Nanobody variants against xyloside xylosyltransferase 1

The target is xyloside xylosyltransferase 1: MQKYFSKLYDYFSHVLFYFSIGLYRVLPGNFHRVILLDVDLKFTDDISKLYDRFKLFTDDNIIGIGREMQPVYRTLFTQYRNDHNGTRVGDPPPHGLPGFNSGVLLLDLDRMRDSKLYNSQLAEESLARLTGEFTFDGYLGDQDFYTLLGMKYPQLFHRLPCGWNRQLCRSKRRTGEEHIFDQYHRCDEEVKIYHGNCHAKFP

The starting nanobody, numbered sequentially rather than by an antibody scheme, is: QLQLVESGGGLVQAGGSLRLSCTASGSSLIIGWFRQGPGKEREFVASIIVDTGRTYYVDSVKGRFTISRDNAKNTLYLQMNSLKSEDTAVYYCAALSADGGALRFYWGKGTRVTVSS

Co-folded model of the target and the binder:
Amino acid sequence: MQKYFSKLYDYFSHVLFYFSIGLYRVLPGNFHRVILLDVDLKFTDDISKLYDRFKLFTDDNIIGIGREMQPVYRTLFTQYRNDHNGTRVGDPPPHGLPGFNSGVLLLDLDRMRDSKLYNSQLAEESLARLTGEFTFDGYLGDQDFYTLLGMKYPQLFHRLPCGWNRQLCRSKRRTGEEHIFDQYHRCDEEVKIYHGNCHAKFP
Amino acid sequence: QLQLVESGGGLVQAGGSLRLSCTASGSSLIIGWFRQGPGKEREFVASIIVDTGRTYYVDSVKGRFTISRDNAKNTLYLQMNSLKSEDTAVYYCAALSADGGALRFYWGKGTRVTVSS
């Protein structure tokens, strides 16, 4: 409950409501697979096609999630990146690990209930080791937790194509670093869901 | 589409009490309160799991705030006692509900609470 956990304060008590991390513990067992969405989305395709992506999960996958499309984790992992020259952590796609965005989530609740690995990572001690390992000094929301977990245990995550969570926020676009921002923000795929995060207007 | 309408906000002196209400237009799985103070991010306050009645609170409000629900009126309440200046915020009702084959968080427009010294 030291420095690293002050931002995780009462983690399980409020994570269960507005963080997707613990929904498998509060939803009844007859909820097997759910899609969880932010409210600021605009669909241009059928949600049943998104649901069908559960069939693409590998045996180890428990959560489907798309990448972060701003250089948020380039900044949040600055200390780790300074200490680990050449790391992919926080680097842009296609070769880097830019982190996750939780605006569109596929949750296999059955697999989350059964995953010893996932459940072991929700303990306070495990969270301290995870944040410490990557020198993470940010507020820990659900997408930050998934980002950290995905850096260490990428097998847990089915990665959604960027068209299923096309984030429109440009708030991290800095003067003189537009070329860096564009590497994270580019999506060459057909857009099926626009995400109007940070009050961005829909096209 | 679930609609959430908050009421009961206002100006109150430190140490005072206020009760917020949220009327929901339909059913939900989880319903609760968030708040956003001046220059701060929106933060969780309290919630109820509708099926079980189990409640959760952020530590800064434990013992001062009580969340409750009237099933007959489909109305959520937040009883706020021993109010402090740091409780000044816009309070939002929020709910997790099913919509068209997915789960989604729905938000009210908020009600303003100002705690004066």

All structures and binding outcomes here are computer predictions, not measurements.

The first design makes two replacements in the binder's CDR3 loop, A102V and F105L, and predicted binding deteriorates sharply. In the starting design, which is our first reference, Ala102 rests against target Ile35 and Leu37, and Phe105 against target Tyr18 and Leu36. The variant has no reliable bound arrangement. Either added bulk at 102 or loss of the ring at 105 could be responsible, and neither replacement is kept.

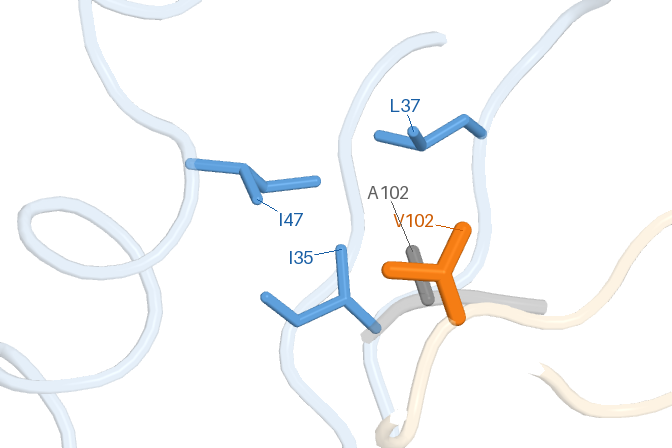
A102V beside target Ile35, Leu37 and Ile47, with the old side chain gray, the new one orange and target residues blue. In every panel, a dashed line is a polar contact in that particular model; the discussion ignores those that don't recur across predictions.

The F105V variant is expected to bind far less avidly than the reference. With the ring that lay against target Tyr18 and Leu36 gone, the binder cannot be placed with confidence. Valine is hydrophobic too, but probably too short to span those two residues.

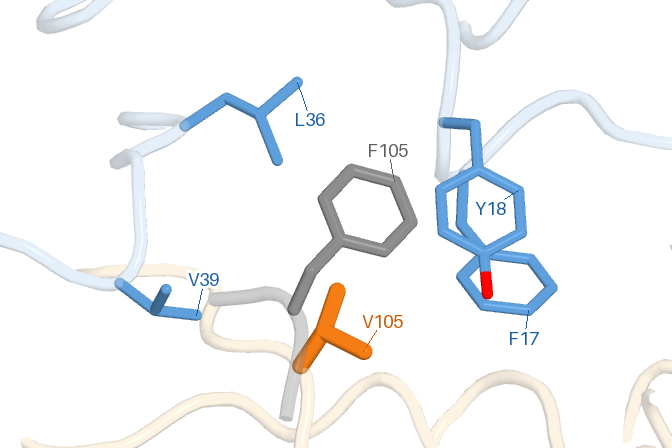
F105V with target Phe17, Tyr18, Leu36 and Val39.

A95M modifies the base of CDR3, and predicted affinity falls steeply. Ala95 has no consistent contact with the target, and the variant has no dependable pose, so contacts do not explain the result. Methionine might disturb how the loop sits on the nanobody.

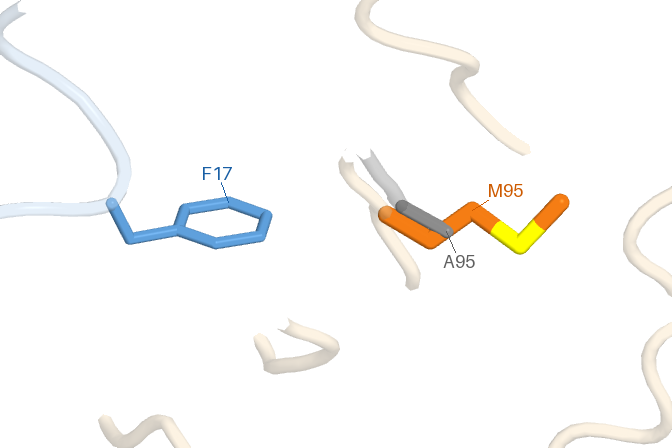
A95M with target Phe17.

For the F105Y variant, modelled binding improves. Tyrosine preserves the ring's packing against target Tyr18 and Leu36 and adds hydrogen bonding to the backbone of target Phe17 and Tyr18. Its hydroxyl plausibly supplies a polar anchor without giving up the aromatic fit. This design becomes the reference.

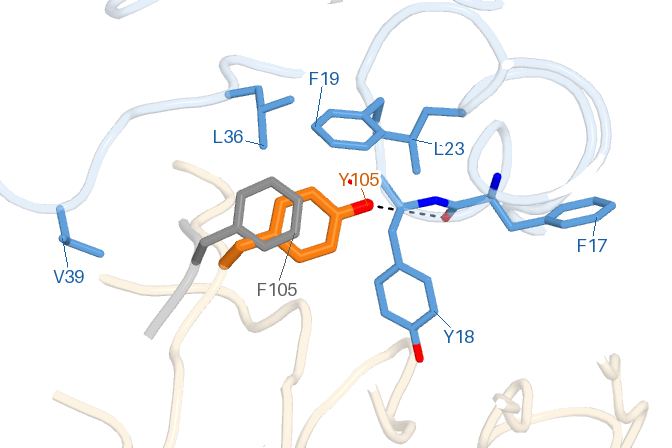
F105Y among target Phe17, Tyr18, Phe19 and Leu36.

The design combining A102F and Y105V is predicted to bind much less avidly than the reference. It gives up Tyr105's ring and hydrogen bonds, puts a large side chain where Ala102 met target Ile35 and Leu37, and yields no convincing complex. Valine at 105 is already damaging alone, so this says little about Phe102.

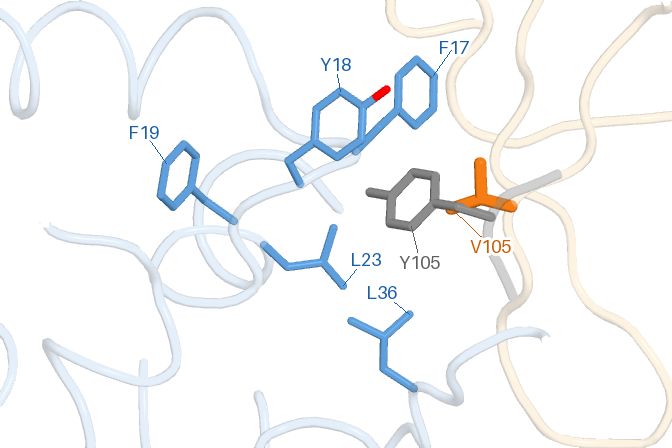
Y105V with target Phe17, Tyr18 and Leu36.

With Y105L as the only replacement, computed affinity drops a long way. Leucine can neither hydrogen-bond to the target backbone through its side chain nor offer a flat face to target Tyr18 and Leu36, and the binder's placement becomes uncertain. The position seems to need an aromatic ring beyond simple hydrophobicity.

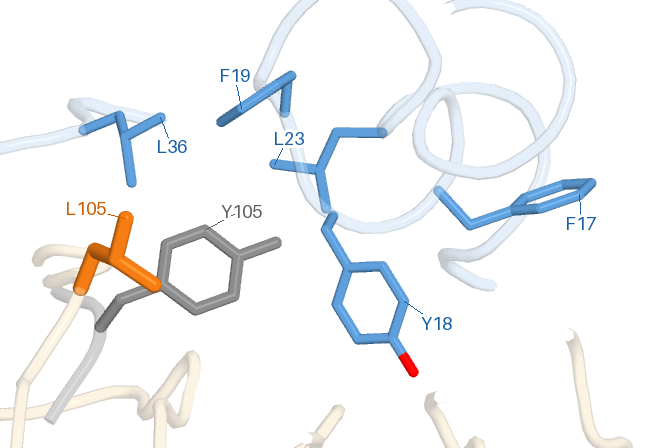
Y105L with target Phe17, Tyr18, Leu23 and Leu36.

For the R104G variant, also in CDR3, predicted binding deteriorates severely. Arg104 lies against target Leu37 in the reference, a reminder that arginine's long stem can act as a packing surface. Glycine removes that surface and may loosen the loop, and no trustworthy pose remains.

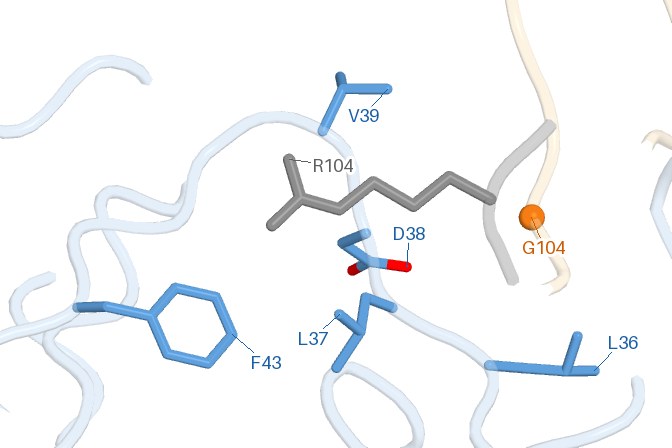
R104G with target Leu37, Asp38 and Val39.

The variant carrying D51L and L103F is expected to bind far more weakly than the reference. Asp51, in CDR2, only grazes target Pro28. Leu103 sits against target Val34 while its backbone hydrogen-bonds to that of target Ile35 and Leu37, much as neighbouring strands pair. The variant has no well-defined binding mode. A bulkier ring might disrupt this pairing, but the two replacements cannot be separated.

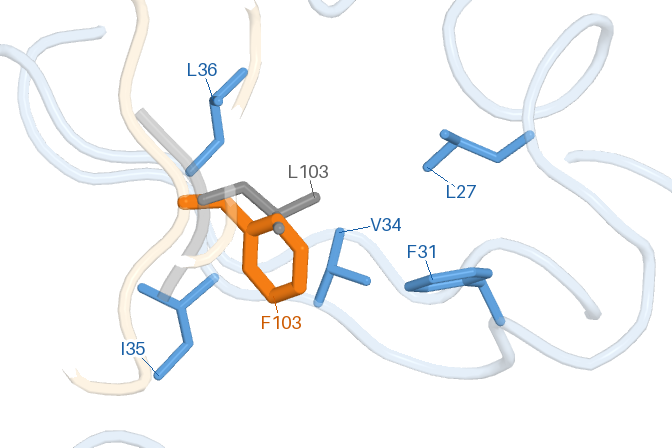
L103F, laid onto the earlier design's pose, with target Val34, Ile35 and Leu36.

A102W brings a large ring into CDR3, and predicted affinity falls. Trp102 retains alanine's contacts with target Ile35 and Leu37 and reaches Ile47 as well, but binder Arg104 loses its contact with Leu37. The indole may gain its extra surface at a neighbour's expense. The F105Y design remains the reference.

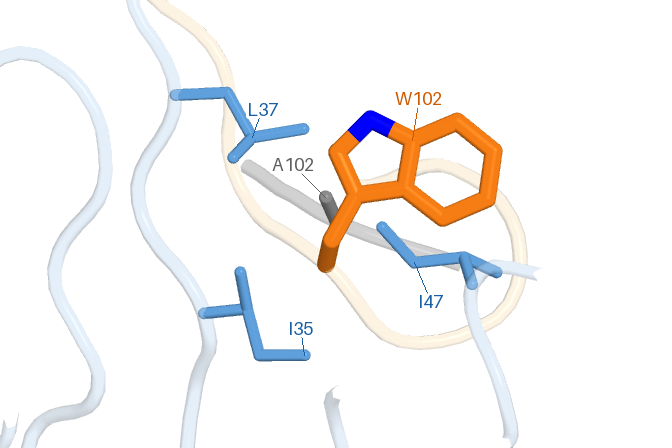
A102W with target Ile35, Leu37 and Ile47.

For the design pairing S47T with Y105F, computed binding improves. Ser47, at the start of CDR2, simply touches target Tyr18, whereas Thr47 both touches it and hydrogen-bonds to it. Phe105 gives up the tyrosine's hydrogen bonds but stays against target Tyr18 and Leu36, and binder Arg104 gains contact with target Val39. Since tyrosine beat phenylalanine earlier, threonine is the likelier source of the gain, perhaps because its methyl group helps orient the hydroxyl, though it is not tested alone against this reference. Both replacements carry forward.

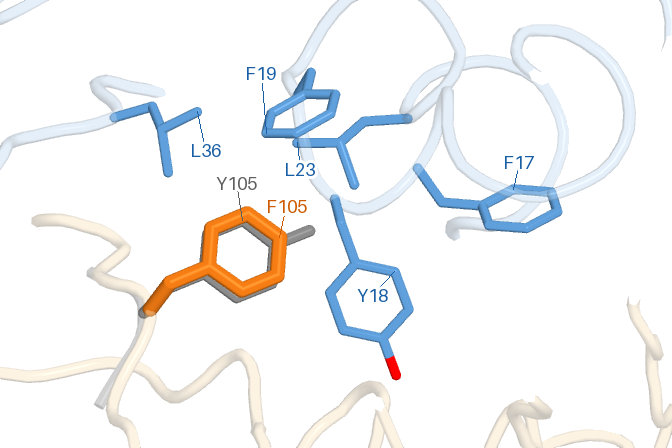
Y105F with target Phe17, Tyr18 and Leu36.

The Y56G variant is predicted to bind much less avidly than this new reference. Tyr56, at the far end of CDR2, leans on target Phe17, while glycine makes no lasting contact. Binder Asp51 also parts from target Pro28. The aromatic contact probably helps seat this side of the nanobody.

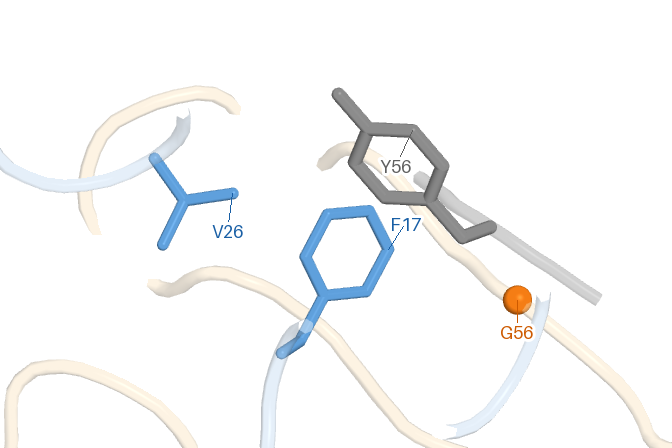
Y56G with target Phe17 and Val26.

F105D places an acid in CDR3, and modelled affinity plunges. The ring that met target Tyr18 and Leu36 is lost, and no credible complex emerges. Burying a carboxylate on this largely nonpolar patch would presumably add a desolvation cost to the lost packing.

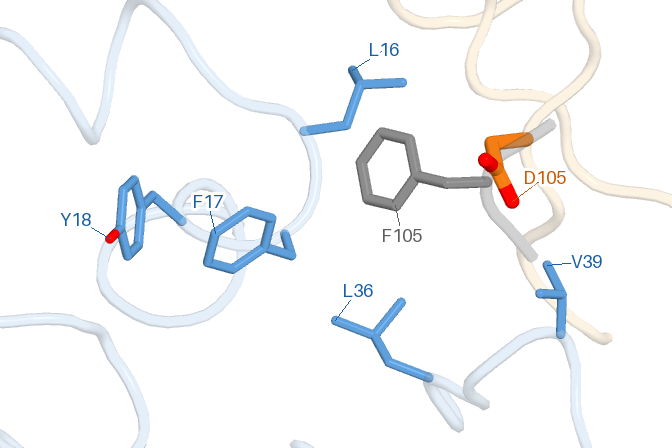
F105D with target Phe17, Tyr18, Leu36 and Val39.

For the G32M variant, just after CDR1, predicted binding deteriorates greatly. The backbone of Gly32 hydrogen-bonds to target Tyr18, but Met32 has no stable target contact. Binder Ile30 picks up target Val26, while binder Phe44 loses target His14 and binder Arg104 loses target Val39. Having no side chain here may be what lets Tyr18 approach.

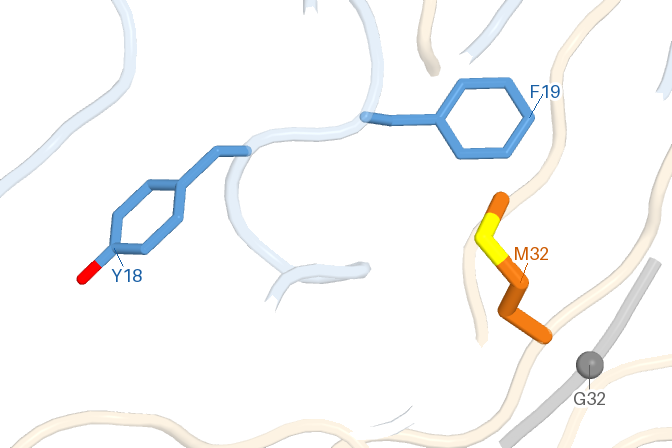
G32M with target Tyr18 and Phe19.

The design with G32R and Y106S is expected to bind far less avidly than the reference. It replaces the glycine that bonds to target Tyr18 and a CDR3 tyrosine that just brushes target Val39, and its pose is unresolved. Crowding at 32 would agree with the methionine result, although Ser106 may contribute.

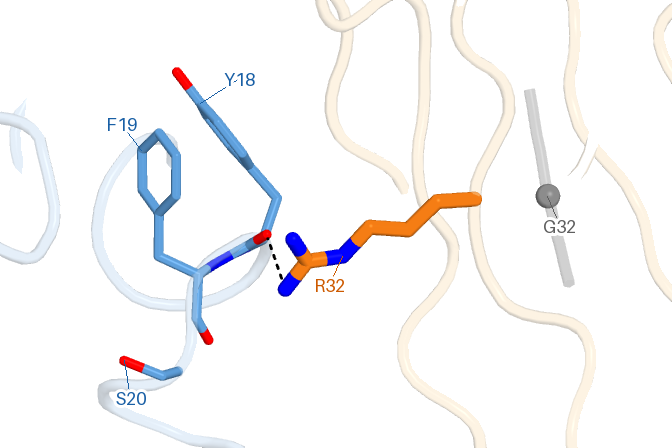
G32R with target Tyr18, Phe19 and Ser20.

G101V adds a branched side chain to CDR3, and predicted affinity rises. Gly101 only skims target Ile47, whereas Val101 nestles against target Tyr51 and forms a backbone hydrogen bond with the backbone of target Ile35. Valine favours extended conformations, which may help the loop pair with the target strand. The interface also shifts: binder Ile30 and Ile49 gain target Phe17, binder Phe44 gains target Tyr11, and binder Ala102 leaves target Ile35 and Leu37. This becomes the reference.

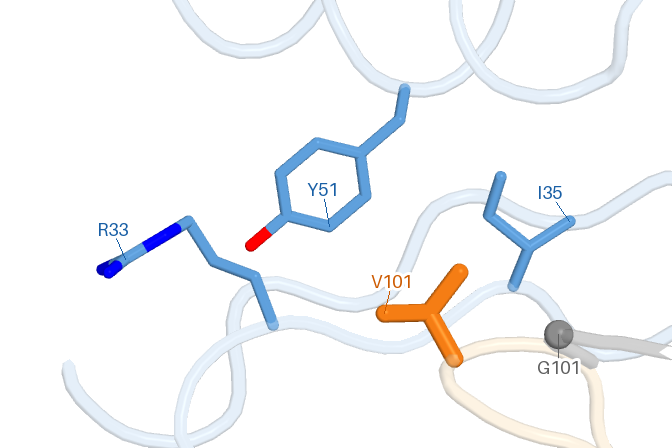
G101V with target Arg33, Ile35 and Tyr51.

For the R104I variant, computed binding deteriorates sharply. Arg104 lies across target Leu37 and Val39, but isoleucine makes only glancing contact with them and with Leu36. A new hydrogen bond from the backbone of binder Ala94 to target Tyr18 does not compensate. Together with R104G, this suggests a need for arginine's reach, or possibly its charge.

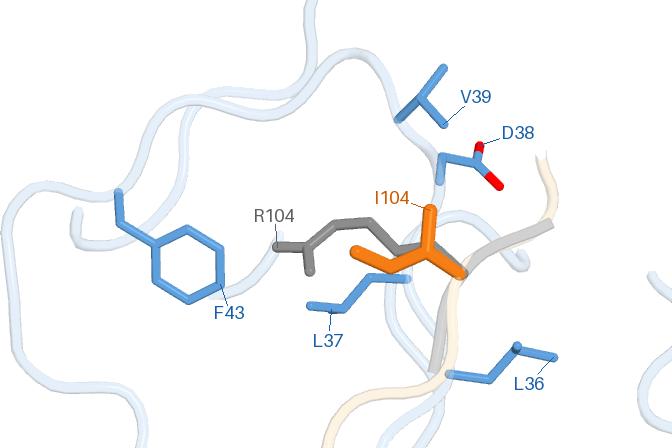
R104I with target Leu36, Leu37, Asp38 and Val39.

The best design overall differs from the start by S47T and G101V, with position 105 back at phenylalanine. It is predicted to bind far better than the start, with a confidently modelled interface: QLQLVESGGGLVQAGGSLRLSCTASGSSLIIGWFRQGPGKEREFVATIIVDTGRTYYVDSVKGRFTISRDNAKNTLYLQMNSLKSEDTAVYYCAALSADGVALRFYWGKGTRVTVSS

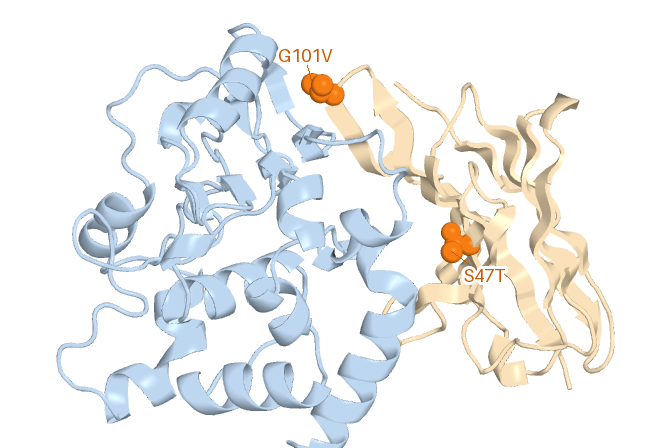
The whole final complex, with the target pale blue, the binder pale orange and side chains that differ from the start as orange spheres.

Against this target, the predictions favour a binder that surrounds target Tyr18 and pairs with the strand from Val34 to Leu37. Around Tyr18, that means an aromatic ring at binder position 105, glycine at 32 and apparently threonine at 47, with Phe34 and Phe44 adding packing. Binder Tyr56 supplies a ring for the adjacent target Phe17. Along the strand, the favoured binder residues are Val101 and Leu103, which combine backbone hydrogen bonds with hydrophobic contact, followed by the long Arg104.

The predictions disfavour aliphatic or acidic replacements at 105, glycine at 56, glycine or isoleucine at 104, and bulky side chains at 32, 95 or 102, where small residues fare best.